# Fitting a nanobody to a GCN5-related N-acetyltransferase

How can a binder cover nonpolar surface without burying nearby charges that have no partner? That is the problem posed by this site on a GCN5-related N-acetyltransferase from Pectobacteriaceae, where hydrophobic, acidic and basic side chains lie close together. All structures and binding outcomes here come from computation rather than measurement.

Target sequence: MHVDLIPATESDIDFLLQLRKLTMGKYLADIGASTDHESLMRRVRYEFEHAHIVQADGRPAGLFKYRFMPQEQHWYLIQIQIHPNFQNRGLGKQLIQNLLAQASTQNQAVVLSVLKNNPARHLYHRLGFQVTDQNDREFIMTCLPNAQ

Starting nanobody: QVQLVESGGGLVQAGGSLRLSCAASGRTSRIHLMGWYRQAPGKQRELVAAISSVGRTNYGDFVKGRFTISRGNAKNTVYLQMNSLSVEDTAVYYCAAKLHPSPYFGVSDELFYDYWGQGTQVTVSS

Modelled complex:
């Protein structure tokens, strides 16, 4: 049984707030970012029109937020979070691989930002992302269309 | 590396107008977002206005239509047109820039921005 992406709505906000706390709270706190309700809400609402609930076998399992960036002519993976109850099943990998495949058929890159203290960057590297820029807190990683 | 240079600050009487400019320079950046923050004596720094590379704007609640942020033709310069100024607008105004989108911080968070200018003083006399 596989994964569906359902556009997020206002009724998903409580789920998304708890999901962010469970999956990102430690990393945000370690870099001095606030993790209070208002701060989490602002991040959940960031680019909310591009947010999708990840459903696994009909159950809410995560967030997949992505969009095309017309000026840059690439896809941007804004947020991916998998609920701890659904982790270690390859769902995050599958979602990213599907986006990479779609982008590659259009000869387009996928870009993301990852906090330097978050080990998810190693998954992204294994999926073909390379660091292409950085700031004090974040790596910017890019996966070019499949170079056969 | 990006450098931000503000200009246009100064003394203005209440009810007057002022136009701030911020020019970004540096080796090789495509700036995702630029904005203006201000810090009045005894207060925390607060968002005034921000504008993205595609022209989307955000304003602090206190602005209430009095200020307008815009981008210049070269797209690495931003302007803040400030109308109907009052004594409460007296502050140091800072330009700030973000190079890449970030899902970790919002435009109202100081940690969102990668670079900051030195600031320019705006003083409104009654």
């Amino acid at each position: 049984m596989h994964v569906d992406l359902i556009p997020a709505t206002e009724s998903d906000i409580d789920f998304l707030l708890q999901l962010r706390k469970l999956t990102m709270g430690k990393y945000l706190a370690d870099i001095g970012a606030s993790t209070d309700h208002e701060s989490l809400m602002r991040r959940v609402r960031y680019e909310f029109e591009h947010a999708h609930i990840v459903q696994a076998d009909g159950r809410p399992a995560g967030l997949f937020k992505y969009r095309f960036m017309p000026q840059e002519q690439h896809w941007y993976l804004i947020q991916i979070q998998i609920h701890p109850n659904f982790q270690n099943r390859g769902l995050g990998k599958q979602l990213i691989q599907n986006l990479l495949a779609q982008a590659s058929t259009q000869n387009q890159a996928v870009v993301l930002s990852v906090l330097k203290n978050n080990p998810a960057r190693h998954l992204y590297h294994r999926l073909g992302f390379q660091v292409t820029d950085q700031n004090d807190r974040e790596f910017i990683m890019t996966c070019l269309p499949n170079a056969q | 590396q990006v450098q931000l240079v503000e200009s246009g600050g100064g003394l203005v009487q209440a009810g007057g107008s002022l136009r701030l400019s911020c020019a970004a320079s540096g080796r090789t950046s495509r700036i995702h977002l630029m904005g203006w923050y201000r810090q009045a004596p005894g207060k925390q720094r607060e968002l005034v206005a921000a504008i993205s590379s595609v022209g989307r704007t955000n304003y602090g609640d206190f602005v209430k239509g009095r200020f307008t942020i815009s981008r210049g033709n070269a797209k690495n310069t931003v302007y803040l047109q400030m109308n109907s100024l009052s004594v409460e607008d007296t502050a140091v105004y800072y330009c700030a820039a973000k190079l890449h989108p970030s899902p970790y911080f919002g435009v109202s968070d100081e940690l969102f921005y990668d670079y900051w200018g030195q600031g320019t003083q705006v003083t409104v006399s009654s």

Each round changes the parent, meaning the best design so far. Target residues are labelled as such, and all others belong to the nanobody.

## Round 1

Problem: E110, in the CDR3 loop, has no stable contact with the target. What does shortening it with E110D do?

Solution: Predicted binding is much weaker, and the parent stays. The variant cannot be placed reliably, and the contacts do not explain the loss.

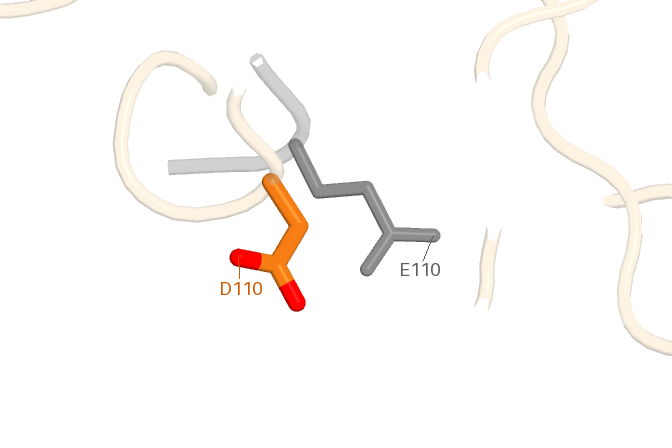
E110D is shown with the old side chain gray and the new one orange; target residues, blue in other close-ups, are too distant to draw. Dashes in these pictures mark polar contacts in a single prediction; some don't hold up in repeat predictions, and the text doesn't count them.

## Round 2

Problem: R56 in CDR2 forms a salt bridge with target E49. How does R56I fare?

Solution: Predicted affinity is far lower, so the change is dropped. No dependable pose emerges, but isoleucine cannot pair with a carboxylate, which may matter in this parent.

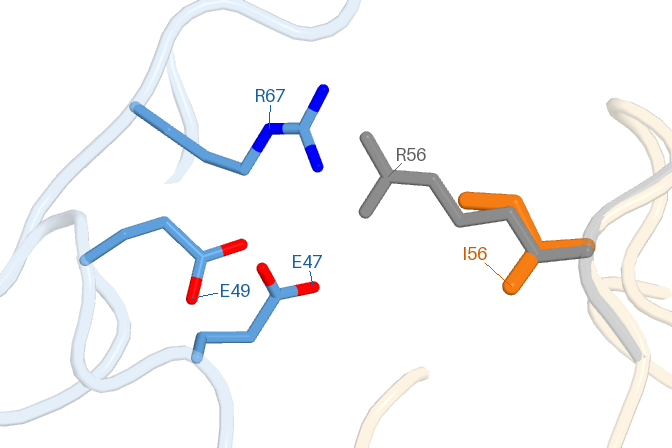
R56I is laid onto the parent's pose beside target E47, E49 and R67.

## Round 3

Problem: H32 in CDR1 grazes target Y46. In CDR3, S102 hydrogen-bonds to target E138, while P103 rests on target I78 and Q79 and makes a backbone hydrogen bond to target R20. What follows from H32S, S102N and P103L?

Solution: The parent stays, as predicted binding is weaker. The pose is uncertain. Losing proline may loosen the loop, though no single change can be blamed.

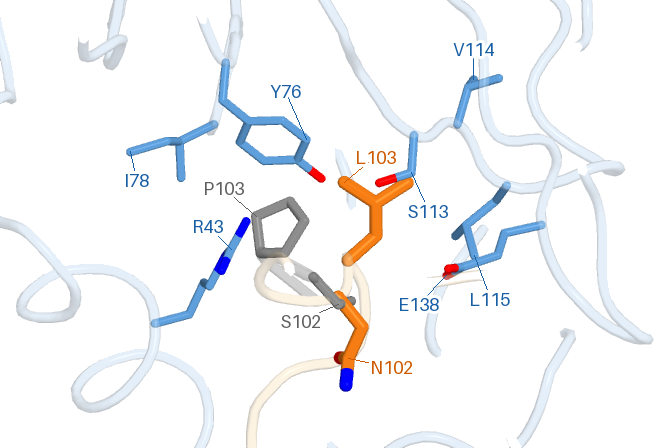
P103L and S102N appear with target R43, I78 and E138.

## Round 4

Problem: In CDR3, H100 hydrogen-bonds to target D133 and touches target I140. P101 meets target Y76 through packing and a backbone hydrogen bond, and L111 lies against target R137. What do H100Y, P101W and L111D do?

Solution: They make predicted binding much weaker and are discarded. No reliable placement results. Crowding by larger rings and lost leucine packing are both possible causes.

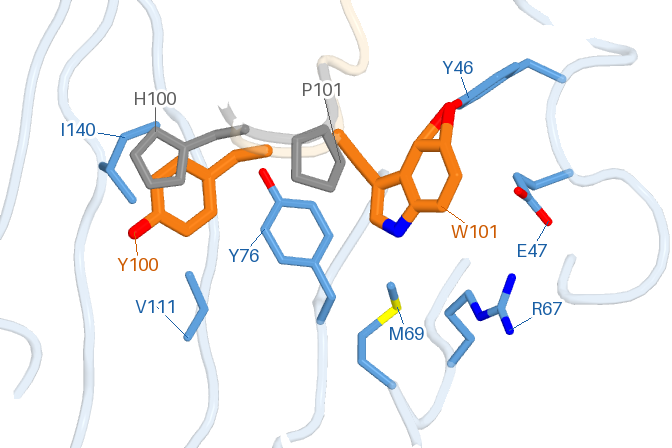
P101W and H100Y appear with target M69, Y76 and I140.

## Round 5

Problem: Y104 in CDR3 sits among target M24, L28, S113, V114, L115 and E138, hydrogen-bonding to the target S113 backbone. R56 pairs with target E49, and D109 has no lasting partner. How do R56Q, Y104L and D109K compare?

Solution: Predicted affinity is much lower, and the parent remains. Without a trustworthy pose, the effects of the lost salt bridge, the lost tyrosine and the reversed charge cannot be judged.

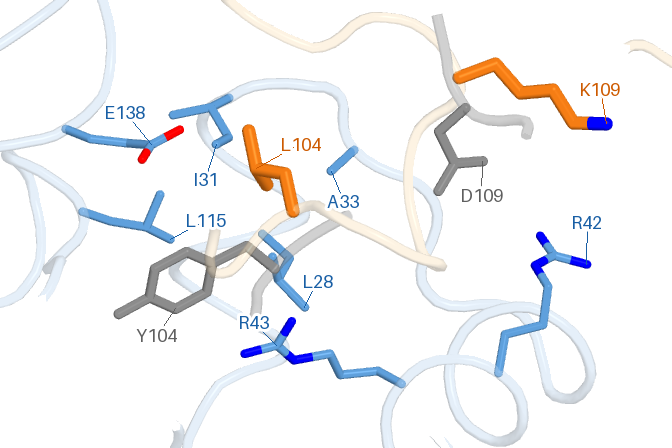
Y104L and D109K appear with target L28, R42, R43 and L115.

## Round 6

Problem: L33 in CDR1 and G106 in CDR3 lack stable contacts, while Y104 reaches from target M24 and L28 to the strand carrying target S113. What happens with L33S, Y104H and G106D?

Solution: Predicted binding is stronger, and this becomes the parent. D106 forms salt bridges with target R42 and R43. H104 leaves target M24 and L28 but hydrogen-bonds to the side chain and backbone of target S113. Its own backbone takes over the bond to target R20 from P103, which now bonds to target Q79. S33 finds no steady partner. The new charge pairing plausibly helps, but the changes are not tested separately.

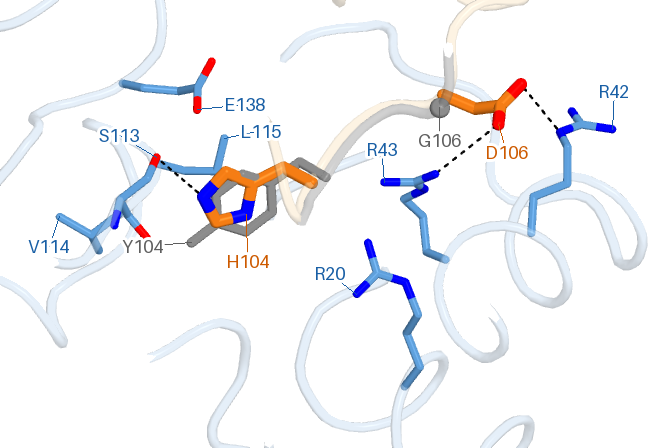
Y104H and G106D appear with target R20, R42, R43 and S113.

## Round 7

Problem: R30 in CDR1 pairs with target D133, and P101 brushes target Y46 and Y76. S102 hydrogen-bonds to target E138 and, through its backbone, to target R43. What do R30K, P101Y and S102L bring?

Solution: Far lower predicted affinity leaves the parent in place. Y101 hydrogen-bonds to target Y46, and L102 meets target Y76 and I140. However, the nanobody shifts, losing the salt bridges from position 30 to target D133 and from K98 to target E138. The added bulk probably displaces the loop.

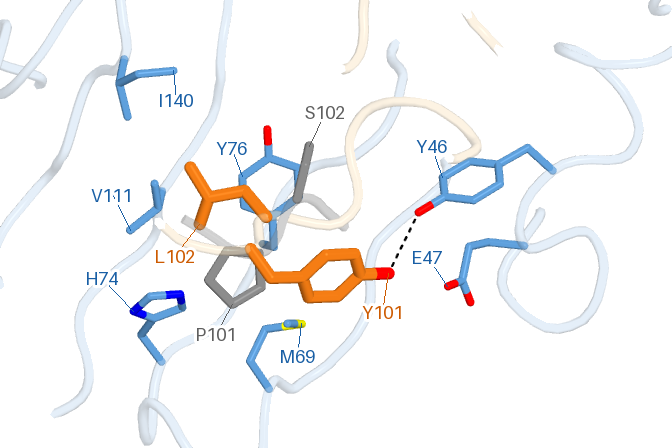
S102L and P101Y appear near target Y46, Y76 and I140, with the parent laid onto the new pose.

## Round 8

Problem: In this parent, R56 has no consistent target contact. What does R56S do?

Solution: Predicted binding is essentially unchanged, and R56 stays. Serine has no stable partner either. Set beside round 2, this suggests that the cost of removing arginine depends on its context, its replacement, or both.

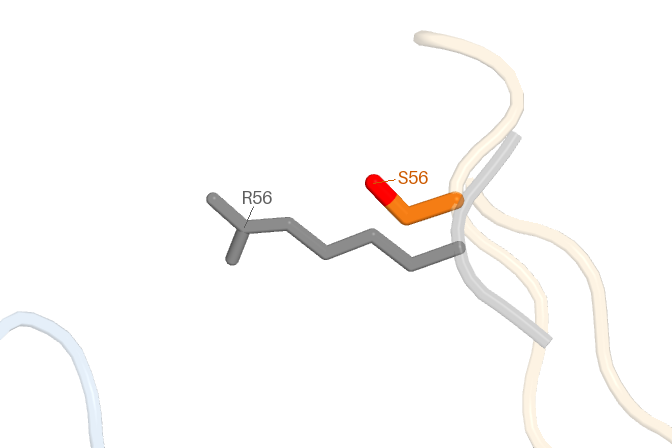
R56S is shown with no target residue near enough to draw.

## Round 9

Problem: H100 contacts target D133 and I140. F105 lies against target I31, A33, L115, R137 and E138, and L111 against target A33 and R137. How do the CDR3 changes H100R, F105Y and L111E fare?

Solution: None is kept, because predicted binding is far weaker. The pose is unresolved, but adding polarity at packing positions may make them costlier to bury.

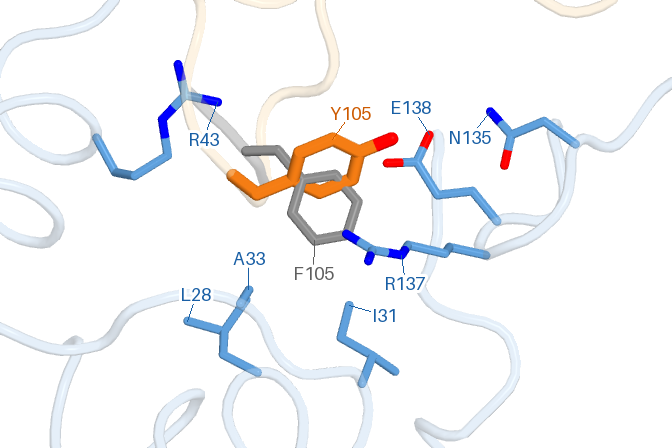
F105Y appears with target I31, A33 and R137.

## Round 10

Problem: H104 hydrogen-bonds to target S113 and R20 and touches target V114, L115 and E138. What does H104V do?

Solution: Predicted affinity is higher, and valine is carried forward. In a shifted pose, V104 keeps the backbone bond to target R20 and nestles against target M24, L28 and L115. H32 gains a hydrogen bond to target E47, while H100 and S102 lose hydrogen bonds. A compact nonpolar group seems to suit this hydrophobic patch enough to offset those losses.

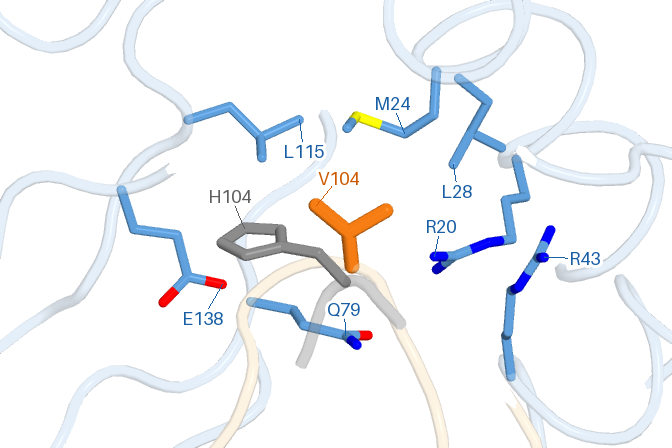
H104V appears with target R20, M24, L28 and L115.

## Round 11

Problem: D106 forms a salt bridge with target R42 and touches target R43 and Y46. What follows from D106W?

Solution: Predicted binding becomes much weaker, so aspartate stays. Tryptophan still touches target R42 and Y46 but cannot form the salt bridge, suggesting that charge matters more here than surface area.

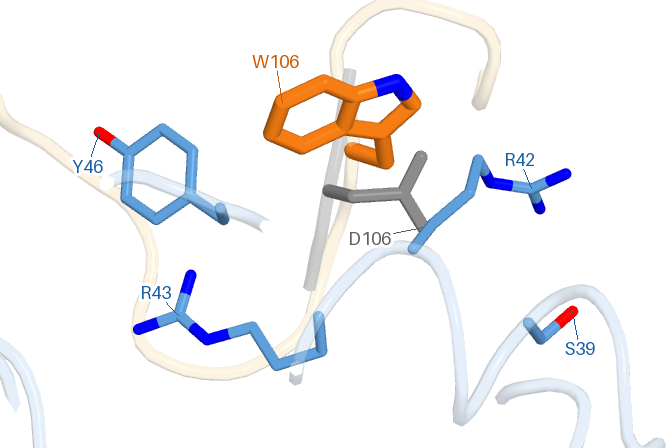
D106W appears with target R42, R43 and Y46.

## Round 12

Problem: K98 in CDR3 forms a salt bridge with target E138. How does K98R compare?

Solution: Stronger predicted binding makes this the parent. The salt bridge persists, and a close approach between like charges, D114 and target E138, disappears, though another arises between framework D61 and target E38. Arginine's broader charged group may allow better spacing around target E138.

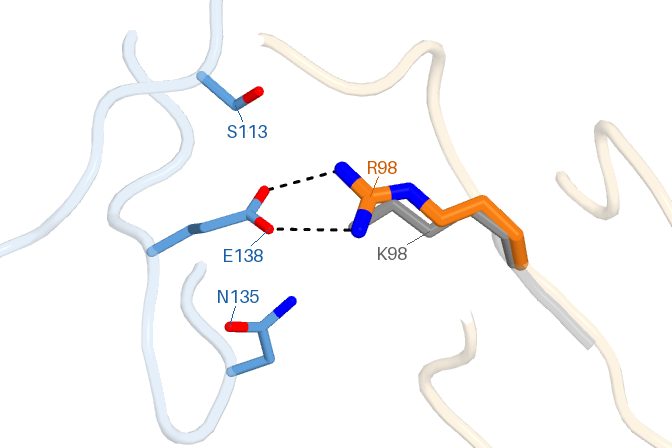
K98R appears with target S113, N135 and E138.

## Round 13

Problem: F105 rests on target L28, I31 and A33. What does F105W do?

Solution: Predicted affinity holds about level, and phenylalanine stays. Tryptophan keeps those contacts and reaches target R43, while L111 loses touch with target A33. Gains and losses may cancel.

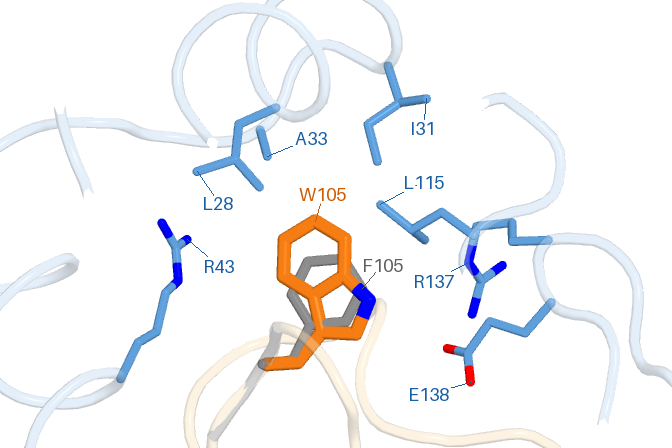
F105W appears with target L28, I31, A33 and R43.

## Round 14

Problem: H32 hydrogen-bonds to target E47, while V104 and F105 cover the nonpolar patch around target L28. What happens with H32F, V104H and F105Y?

Solution: Predicted binding is far weaker, and the parent stands. The pose moves, F32 lacks the bond to target E47, and H104 returns to target S113. Neither H104 nor Y105 covers target L28. Leaving that patch is a plausible cost, consistent with round 10, though all three changes may contribute.

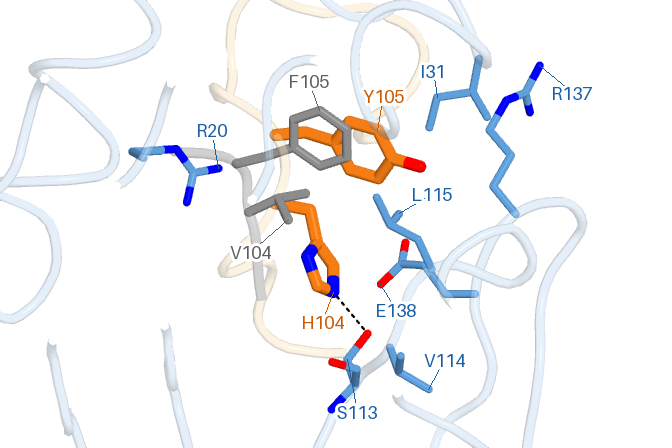
V104H and F105Y appear with target I31, S113 and L115.

## Round 15

Problem: P103 touches target S113 and E138, and its backbone hydrogen-bonds to target Q79. How does P103Y fare?

Solution: Proline stays, since predicted affinity is much lower. The variant has no convincing pose. Tyrosine may be too large, or the loop may need proline's rigidity, which would also fit round 3.

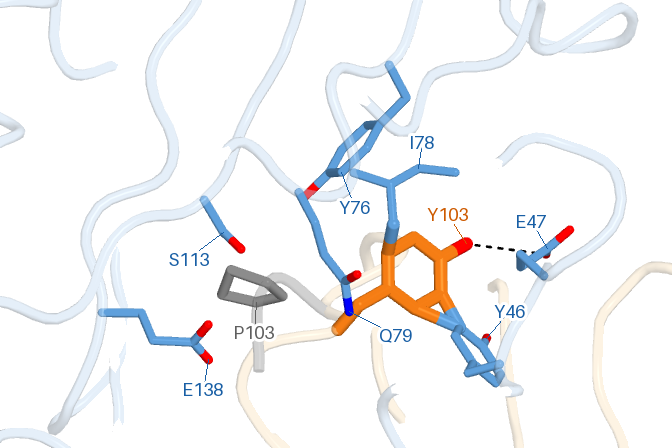
P103Y appears with target Q79, S113 and E138.

## Round 16

Problem: H32 bonds to target E47, N58 in CDR2 has no stable partner, and H100 lies against target Y76 and I140. What do H32F, N58T and H100M do?

Solution: They give much weaker predicted binding and are dropped. No pose is reliable. Losing either histidine could be responsible, but neither is ever changed alone.

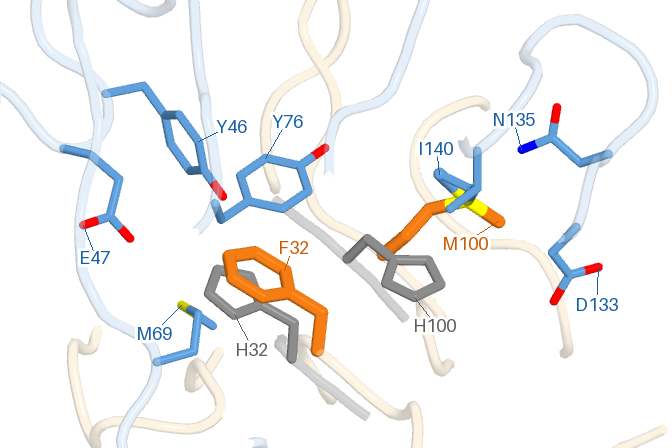
H32F and H100M appear with target E47, Y76 and I140.

## What the target wants

The best design is the parent from round 12, carrying L33S, K98R, Y104V and G106D. Its predicted binding is far stronger than the starting design's, and its interface is modelled with moderate confidence.

Final nanobody: QVQLVESGGGLVQAGGSLRLSCAASGRTSRIHSMGWYRQAPGKQRELVAAISSVGRTNYGDFVKGRFTISRGNAKNTVYLQMNSLSVEDTAVYYCAARLHPSPVFDVSDELFYDYWGQGTQVTVSS

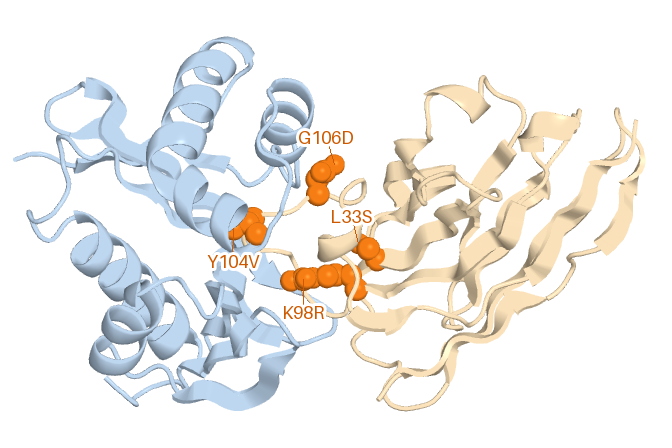
The final complex shows the target in pale blue, the nanobody in pale orange and the side chains that differ from the start as orange spheres.

CDR3 carries most of the interface. The predictions favor compact, nonpolar valine at 104 against target M24, L28 and L115, beside phenylalanine or tryptophan at 105. Around that core they favor complementary charges: arginine at 98 for target E138, and aspartate at 106 for target R42. D109 also pairs with target R42 and R43.

They also favor keeping proline at 103 and glutamate at 110 and, on the less direct evidence of combined changes, H32, H100, P101, S102 and L111. They argue against crowding positions 101 to 103 with large side chains, putting an acid at 111, or trading the charge at 106 for aromatic bulk.